The starting design was a nanobody of 123 residues, directed at a CoA-binding domain-containing protein from an unclassified Marinobacterium.

Target: MLDKILNAFRNSKWRGSSFIIVGIDFVEHQLAQALLERGGKIIAFIDDEPWSHKTEMLGAPLRYPSEIEALAQRHDVQAVVTFNQRAELLPDECIQQLSSMNIPTVQMDPNLSLEEQLNTISSTLASYEQK

Starting design: QVQLVESGGGLVQAGGSLRLSCAASGRTSGIFAMAWFRQAPGKEREFVAAVIKYAEPAYADSVKGRFTISRDNAKNTVFLQMNSLKPEDTAVYYCAARVRITSGNDYTYELYWGQGTQVTVSS

The predicted pose of the binder on its target:
């Protein structure tokens, strides 16, 4: 009973928050699943292979790196998350454009625990709301 | 360091079926995705179908509903079930594998190709 009540609070923590995640490997899938379980939304996963854009992961489409800015502009995206191993898919030019739209980019250390990753996102979003 | 061998091609009448296989060998532990491409004479190689480790299977629009890609339990062999074949499906079919290559704390993907298997659909 208590565990179900605590899970209900946990499941609404990210309600209204939408993300773009760069990469389609294990760490990206794991973080995305955690965000979805907590009420968040994934707008897209980013991958550079041409065939990737013809499918989806966890109910979200796979899109090219060149689509990131348009997706962020078209949707109410709170953050773009990239793990250090995939940072090359998110060039500095794109990061600066996202920053001009008040959308932070989070460079995630894949060695952080899932809870630490979620806390990093929370801290980044809180910092951005204060400007 | 990954070798891909296609099999199952041949001659078939329009409306018929074929099942292609692609067996991977060598350093297969890093295989992240396996795919089928095809190339008809005088045309560029085009994507057909793929299985990707954490995503749903992908299909080209021209084969959706007719072709099914699958993998066996070993995950080093993929199959392409081709139903309702048309003369336009005539091509050399190539297997490809996207392999994760690790170096220190980083990784990249490399693409490997098979030699191809001929599929001919007669009207």
């Amino acid at each position: 009973m208590l565990d179900k009540i605590l899970n209900a609070f946990r499941n609404s923590k990210w309600r209204g928050s939408s993300f773009i995640i760069v990469g389609i490997d294990f760490v990206e899938h794991q973080l995305a699943q955690a965000l979805l379980e907590r009420g968040g939304k994934i707008i897209a996963f980013i991958d550079d292979e041409p065939w990737s854009h013809k499918t989806e992961m966890l109910g979200a489409p796979l899109r090219y790196p060149s689509e990131i800015e348009a997706l962020a502009q078209r949707h109410d995206v709170q953050a773009v998350v990239t793990f250090n191993q995939r940072a090359e898919l998110l060039p500095d030019e794109c990061i600066q454009q996202l920053s001009s739209m008040n959308i932070p980019t989070v460079q995630m250390d894949p060695n952080l625990s899932l809870e630490e990753q979620l806390n990093t996102i929370s801290s980044t979003l809180a910092s951005y709301e204060q400007k | 360091q990954v070798q891909l061998v296609e099999s199952g091609g041949g001659l078939v009448q329009a409306g018929g079926s074929l099942r292609l296989s692609c067996a991977a060998s060598g350093r297969t532990s890093g295989i992240f995705a396996m795919a089928w491409f095809r190339q008809a004479p005088g045309k560029e190689r085009e994507f057909v179908a793929a299985v990707i480790k954490y995503a749903e299977p992908a299909y080209a629009d021209s084969v959706k509903g007719r072709f099914t890609i699958s993998r066996d339990n070993a995950k080093n062999t993929v199959f392409l079930q081709m139903n309702s074949l048309k003369p336009e499906d005539t091509a050399v079919y190539y297997c490809a594998a996207r392999v994760r290559i690790t170096s220190g704390n980083d990784y990249t993907y490399e693409l490997y190709w098979g030699q191809g298997t001929q599929v001919t659909v007669s009207s």

Residues are numbered sequentially along each chain, without an antibody numbering scheme. All structures and binding changes here came from a model's assessment of each predicted interface, and none was measured.

The binder sat against a largely acidic surface made mostly of loops. Its A33, A35, F37 and F47 gathered around the target's W51. In CDR1, F32 rested on target I24 and D25. In CDR2, Y54 lay against target D25, F26, H29 and M57, while E56 formed backbone hydrogen bonds with the target's T55 and E56. From CDR3, R98 formed salt bridges with target D47 and D48, R100 formed one with D25, and Y109 hydrogen-bonded to D25.

After Y54I+D106L, the binder was predicted to bind far more loosely than the starting design. Y54 had covered a broad patch of the target, whereas D106 in CDR3 had only grazed target Q85. The mutant could not be placed reliably, and this pair alone could not show which change was responsible.

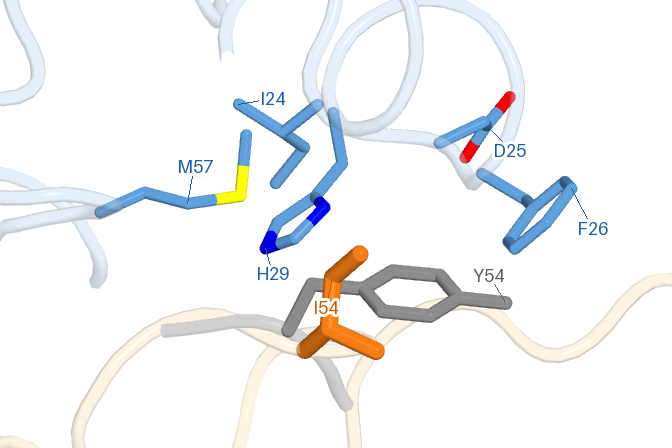
Y54I near target I24, D25, F26, H29 and M57, with the old side chain gray, the new one orange and target residues blue, as in all close-ups. Throughout, dashed lines are the polar contacts of just the one model drawn; the discussion ignores those that don't recur across predictions.

With R100M, engagement with the target was expected to be severely impaired. Methionine kept a long side chain but lacked the charge that had paired with target D25, and no dependable pose emerged. Positive charge probably mattered beside this acidic loop.

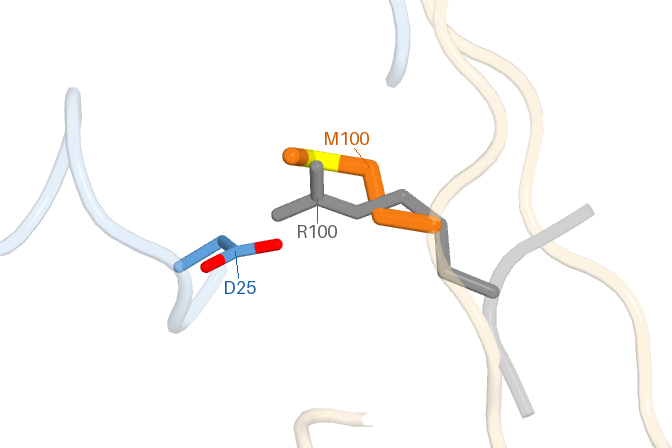
R100M beside target D25.

Computationally, the binder carrying R98K+N105R bound far more favorably than the starting design, and it became the running best. R98 had bridged target D47 and D48 but also lay near the like-charged R86. K98 paired with E49 instead and stayed against W51, without that close repulsion. In CDR3, R105 only brushed target Q85 and N111, while framework residues F37 and F47 gained contact with target P50. The contacts pointed toward position 98, although the pair did not isolate it.

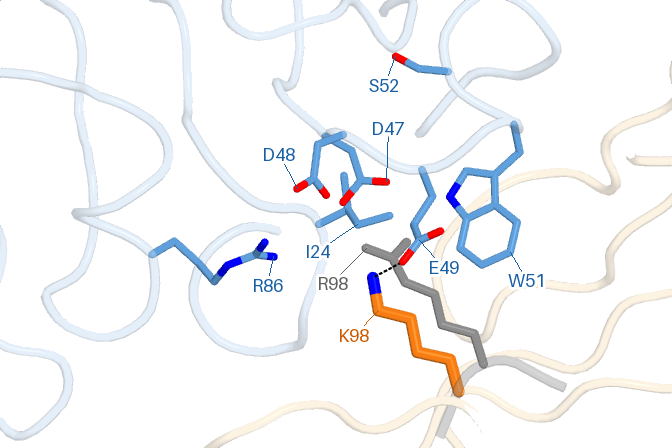
R98K among target I24, D47, D48, E49, W51, S52 and R86.

Relative to the running best, Y54N+E56L made a much poorer predicted binder. Asparagine removed the ring that had lain against target D25, F26 and H29. Leucine could in principle have kept the backbone hydrogen bonds of binder E56, but the model found no convincing arrangement, leaving the two effects unresolved.

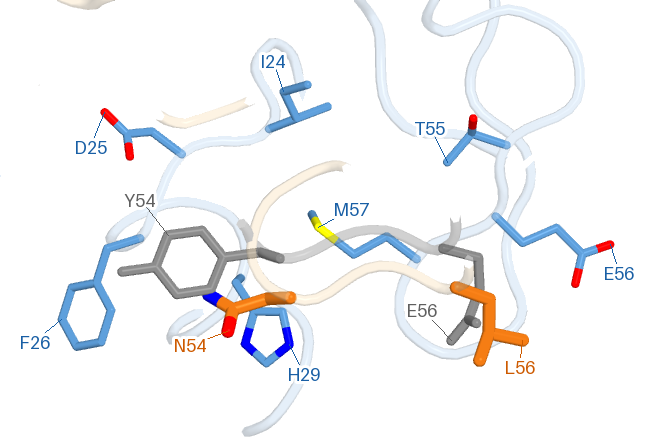
Y54N+E56L near target I24, D25, F26, H29, T55, E56 and M57.

Y59F modified CDR2, and the predicted affinity held steady. Both rings made only glancing contact with target K54, so the hydroxyl seemed to contribute little. The running best kept its tyrosine.

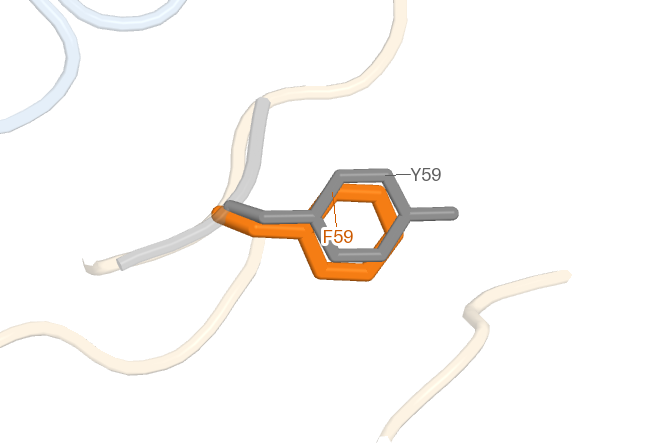
Y59F, with no target residue close enough to be drawn.

After R100Y, the modelled binding was far looser, with no trustworthy pose. R100 only skimmed target D25 in the running best, so direct contacts did not explain a loss this large. Since methionine and tyrosine were both neutral, the arginine may have supplied longer-range attraction or helped to shape CDR3.

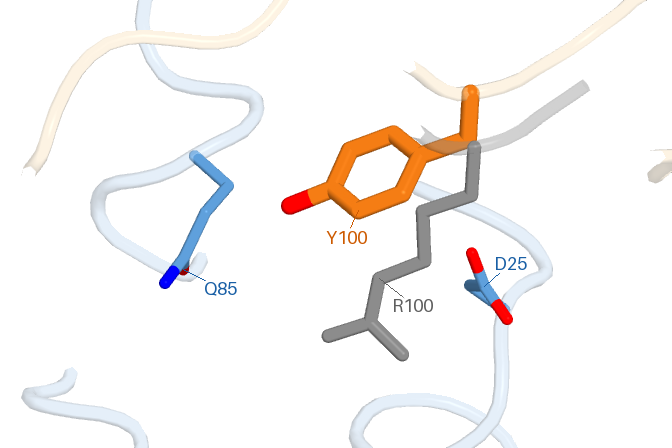
R100Y near target D25 and Q85.

When the binder took on R105K, its predicted engagement was preserved. The lysine residue made a backbone hydrogen bond to target Q85, replacing the arginine's faint contacts with Q85 and N111. That extra bond brought no evident benefit, and R105 stayed.

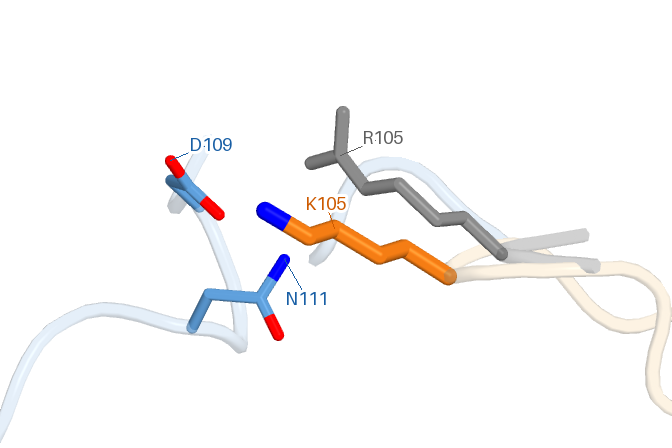
R105K near target D109 and N111.

Computationally, the A33R mutant compared very unfavorably with the running best. The alanine's methyl group in CDR1 had fitted against target W51, and the mutant had no reliable placement. Despite the acidic residues nearby, there was probably too little room for arginine.

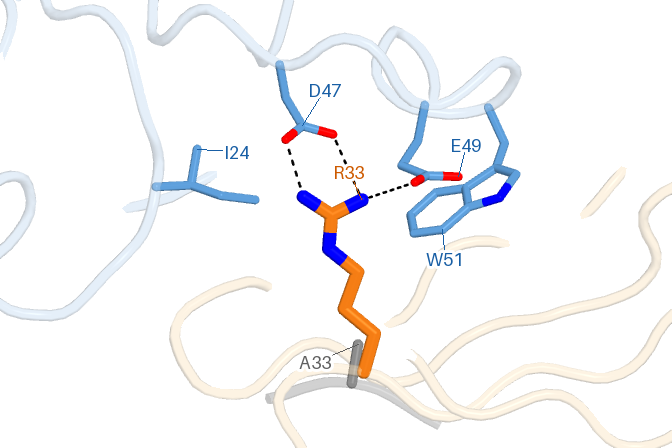
A33R among target I24, D47, E49 and W51.

Against the running best, A50P+Y59R was predicted to be a far poorer binder. In CDR2, A50 had touched target W51, whereas P50 met T55, and R59 found no stable partner. Binder F37 and F47 lost target P50, and binder E56 lost its backbone bond to T55, although new contacts formed elsewhere. Proline may have distorted the strand, or arginine may have been unwelcome near target K54.

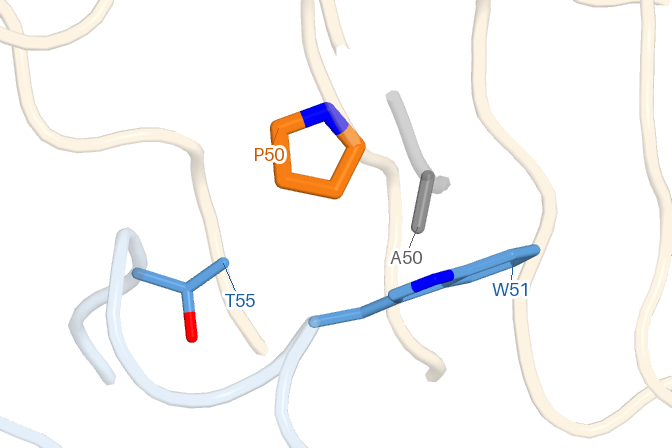
A50P near target W51 and T55.

With Y59I+K98H, the computed affinity fell sharply. I59 grazed target K54 much as tyrosine had. H98 stayed against target E49 and W51, but a hydrogen bond replaced the salt bridge to E49, and binder F47 lost target P50. Histidine's mostly neutral ring offered a plausible explanation, though a cost from I59 could not be excluded.

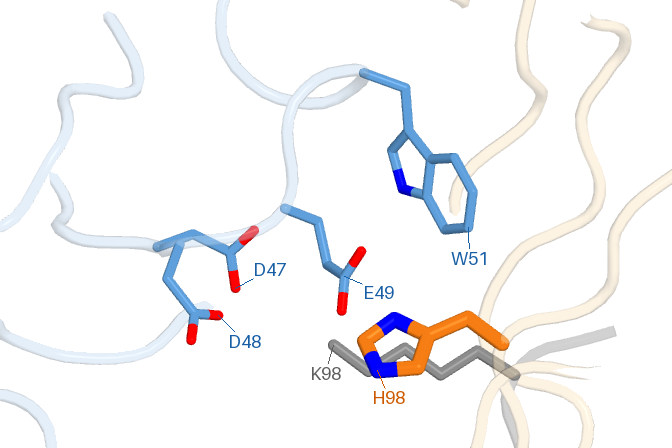
K98H among target D47, D48, E49 and W51.

After Y54I alone, the binder was again expected to bind far more loosely and could not be positioned with confidence. This showed that replacing the tyrosine was enough for a large predicted loss. Together with the earlier asparagine mutant, it suggested that target D25, F26 and H29 favored a broad aromatic side chain over a smaller one, whether oily or polar.

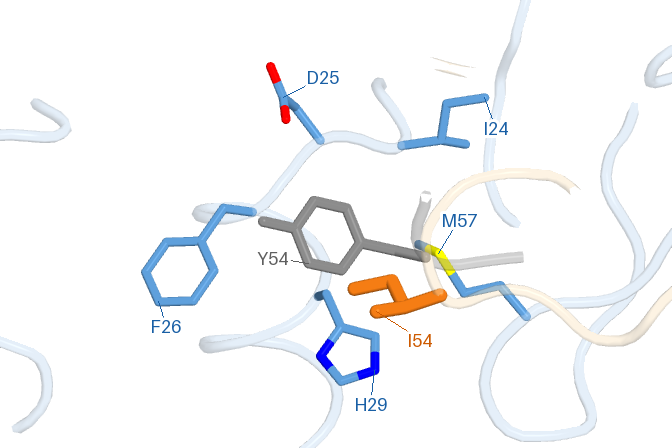
Y54I beside target I24, D25, F26, H29 and M57.

Once the binder took on Y107R, its predicted engagement was enhanced, and this mutant became the running best. The CDR3 tyrosine had leaned on target Q85, whereas arginine formed salt bridges with D25 and E28. Matching these acidic residues apparently outweighed the loss of both that contact and the one between binder Y109 and target R86.

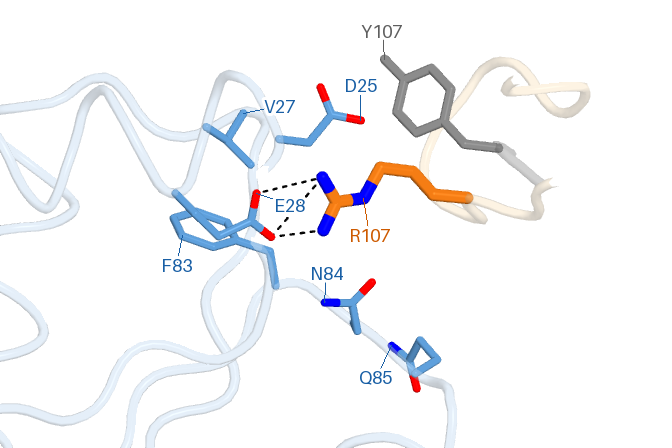
Y107R among target D25, V27, E28, F83, N84 and Q85.

In the computation, I52N bound much less favorably than the running best and yielded no credible pose. This CDR2 isoleucine had lain against target W51. A polar amide was probably a poor substitute beside the tryptophan's largely hydrophobic ring.

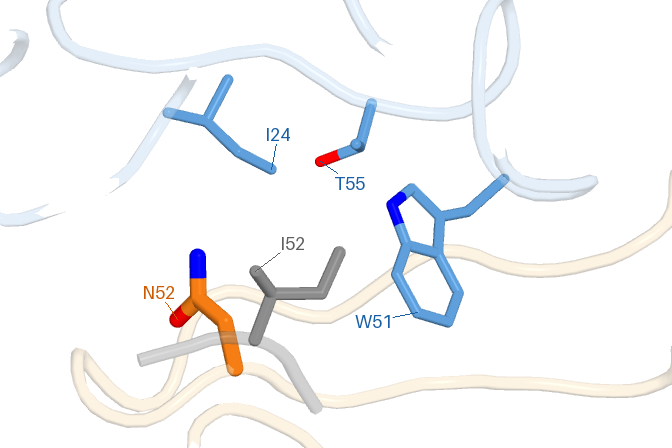
I52N, laid onto the earlier design's pose, near target I24, W51 and T55.

Relative to the running best, R105N made an equivalent predicted binder. R105 had no consistent target contact by then, and asparagine only brushed target N111. R105 was retained, but the neutral reversal suggested that R98K had supplied most of the earlier joint gain.

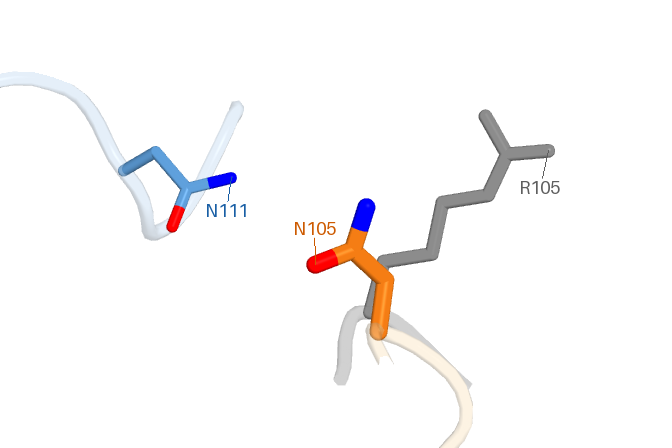
R105N beside target N111.

Y109M altered CDR3, and the predicted affinity dropped steeply, leaving the pose uncertain. The tyrosine had hydrogen-bonded to target D25, a role that methionine's side chain could not fill. The hydroxyl, the ring that positioned it, or both were probably important.

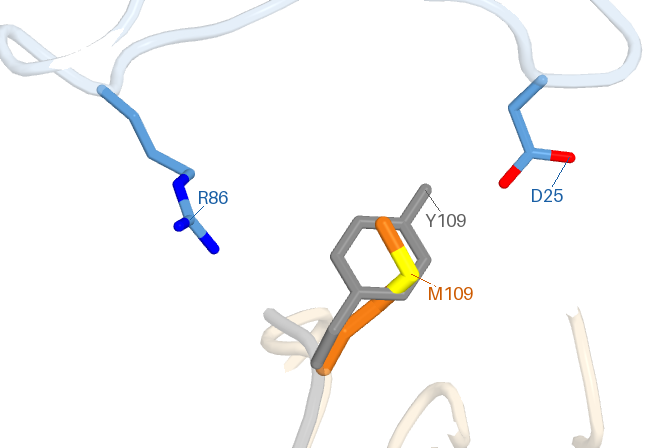
Y109M, laid onto the earlier design's pose, near target D25 and R86.

After A58Y, binding was modelled as far looser. This CDR2 alanine had nestled against target W51, K54 and T55. Tyrosine kept the latter two contacts and hydrogen-bonded to the backbone of W51, but binder F37 and F47 lost target P50, and F47 also lost K54. The larger ring seemed to displace the framework, at a cost that the new contacts did not repay.

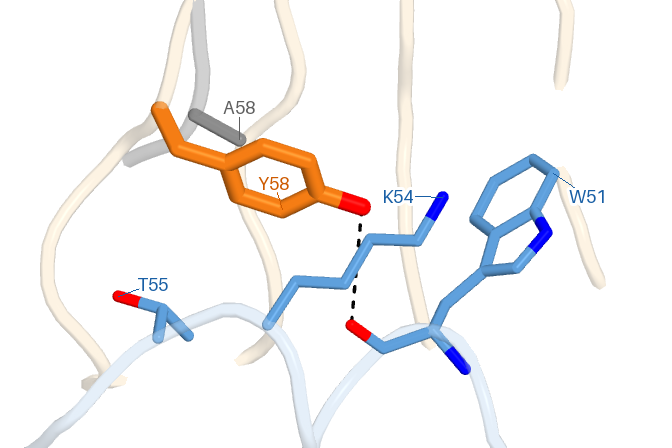
A58Y near target W51, K54 and T55, with the old binder laid onto the new pose.

With F32L, engagement was predicted to be enhanced, and the mutant became the running best. Leucine touched the same target residues as phenylalanine, I24 and D25, while binder K98 gained a salt bridge to D47. The smaller side chain may have let the neighboring loops settle closer to the target.

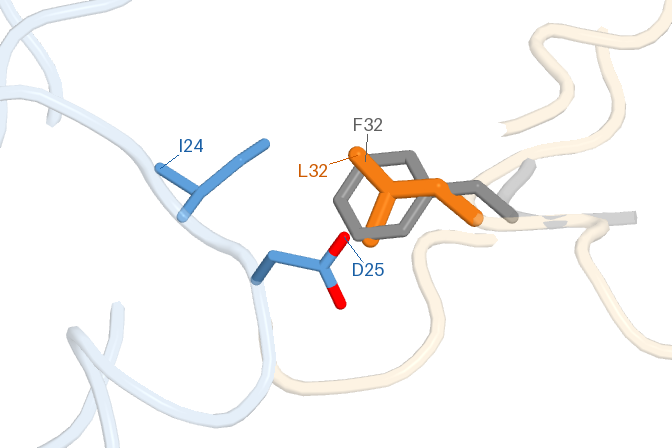
F32L beside target I24 and D25.

Computationally, the binder carrying K98R bound far less favorably than the running best. K98 had by then been bridging target D47, D48 and E49, whereas arginine paired only with E49. Binder F37 and F47 also lost target P50, and A58 lost W51. This single reversal supported the inference that lysine's compact charged tip suited the acidic cluster better than arginine's broad one.

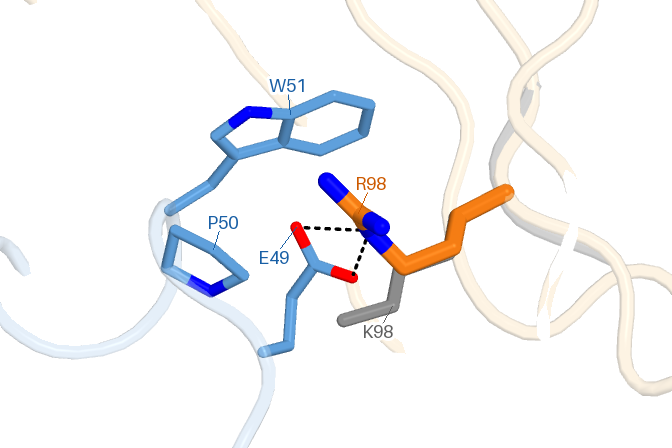
K98R near target E49, P50 and W51, with the old binder laid onto the new pose.

The best design overall carried F32L+R98K+N105R+Y107R. It had a confidently modelled interface and was predicted to bind far better than the start.

Final design: QVQLVESGGGLVQAGGSLRLSCAASGRTSGILAMAWFRQAPGKEREFVAAVIKYAEPAYADSVKGRFTISRDNAKNTVFLQMNSLKPEDTAVYYCAAKVRITSGRDRTYELYWGQGTQVTVSS

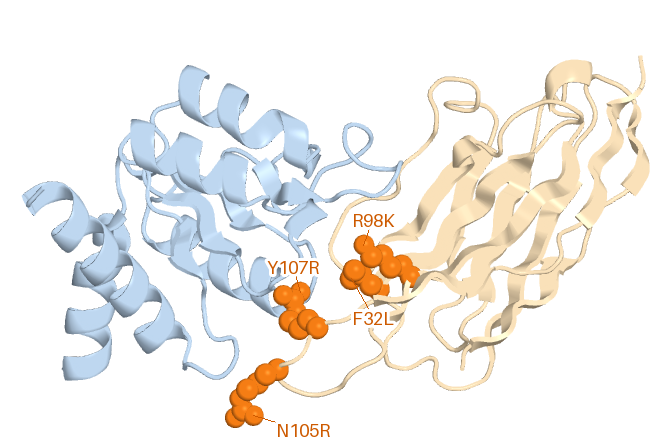
The whole final complex, with the target pale blue, the binder pale orange and side chains that differ from the start as orange spheres.

The predictions favored a close, nonpolar fit around the target's W51 and P50: small side chains at binder positions 33 and 58 and isoleucine at 52, alongside A35, A50, F37 and F47. For the target's acidic D47, D48 and E49, they favored lysine specifically at binder position 98. Around target I24 to H29, they preferred leucine at 32, tyrosines at 54 and 109, and arginines at 100 and 107, the latter paired with E28 in the final model. Binder E56 and P57 completed the interface through backbone hydrogen bonds, while position 105 tolerated several polar residues and position 59 tolerated phenylalanine.

The changes to avoid, by these predictions, were adding bulk or polarity beside target W51, removing the tyrosines near D25, and neutralizing binder position 100. Proline at 50 and histidine at 98 remained suspect, though neither was tested alone. A new hydrogen bond did not by itself signal a better design, and the gains came with well-placed positive charge and a snug fit.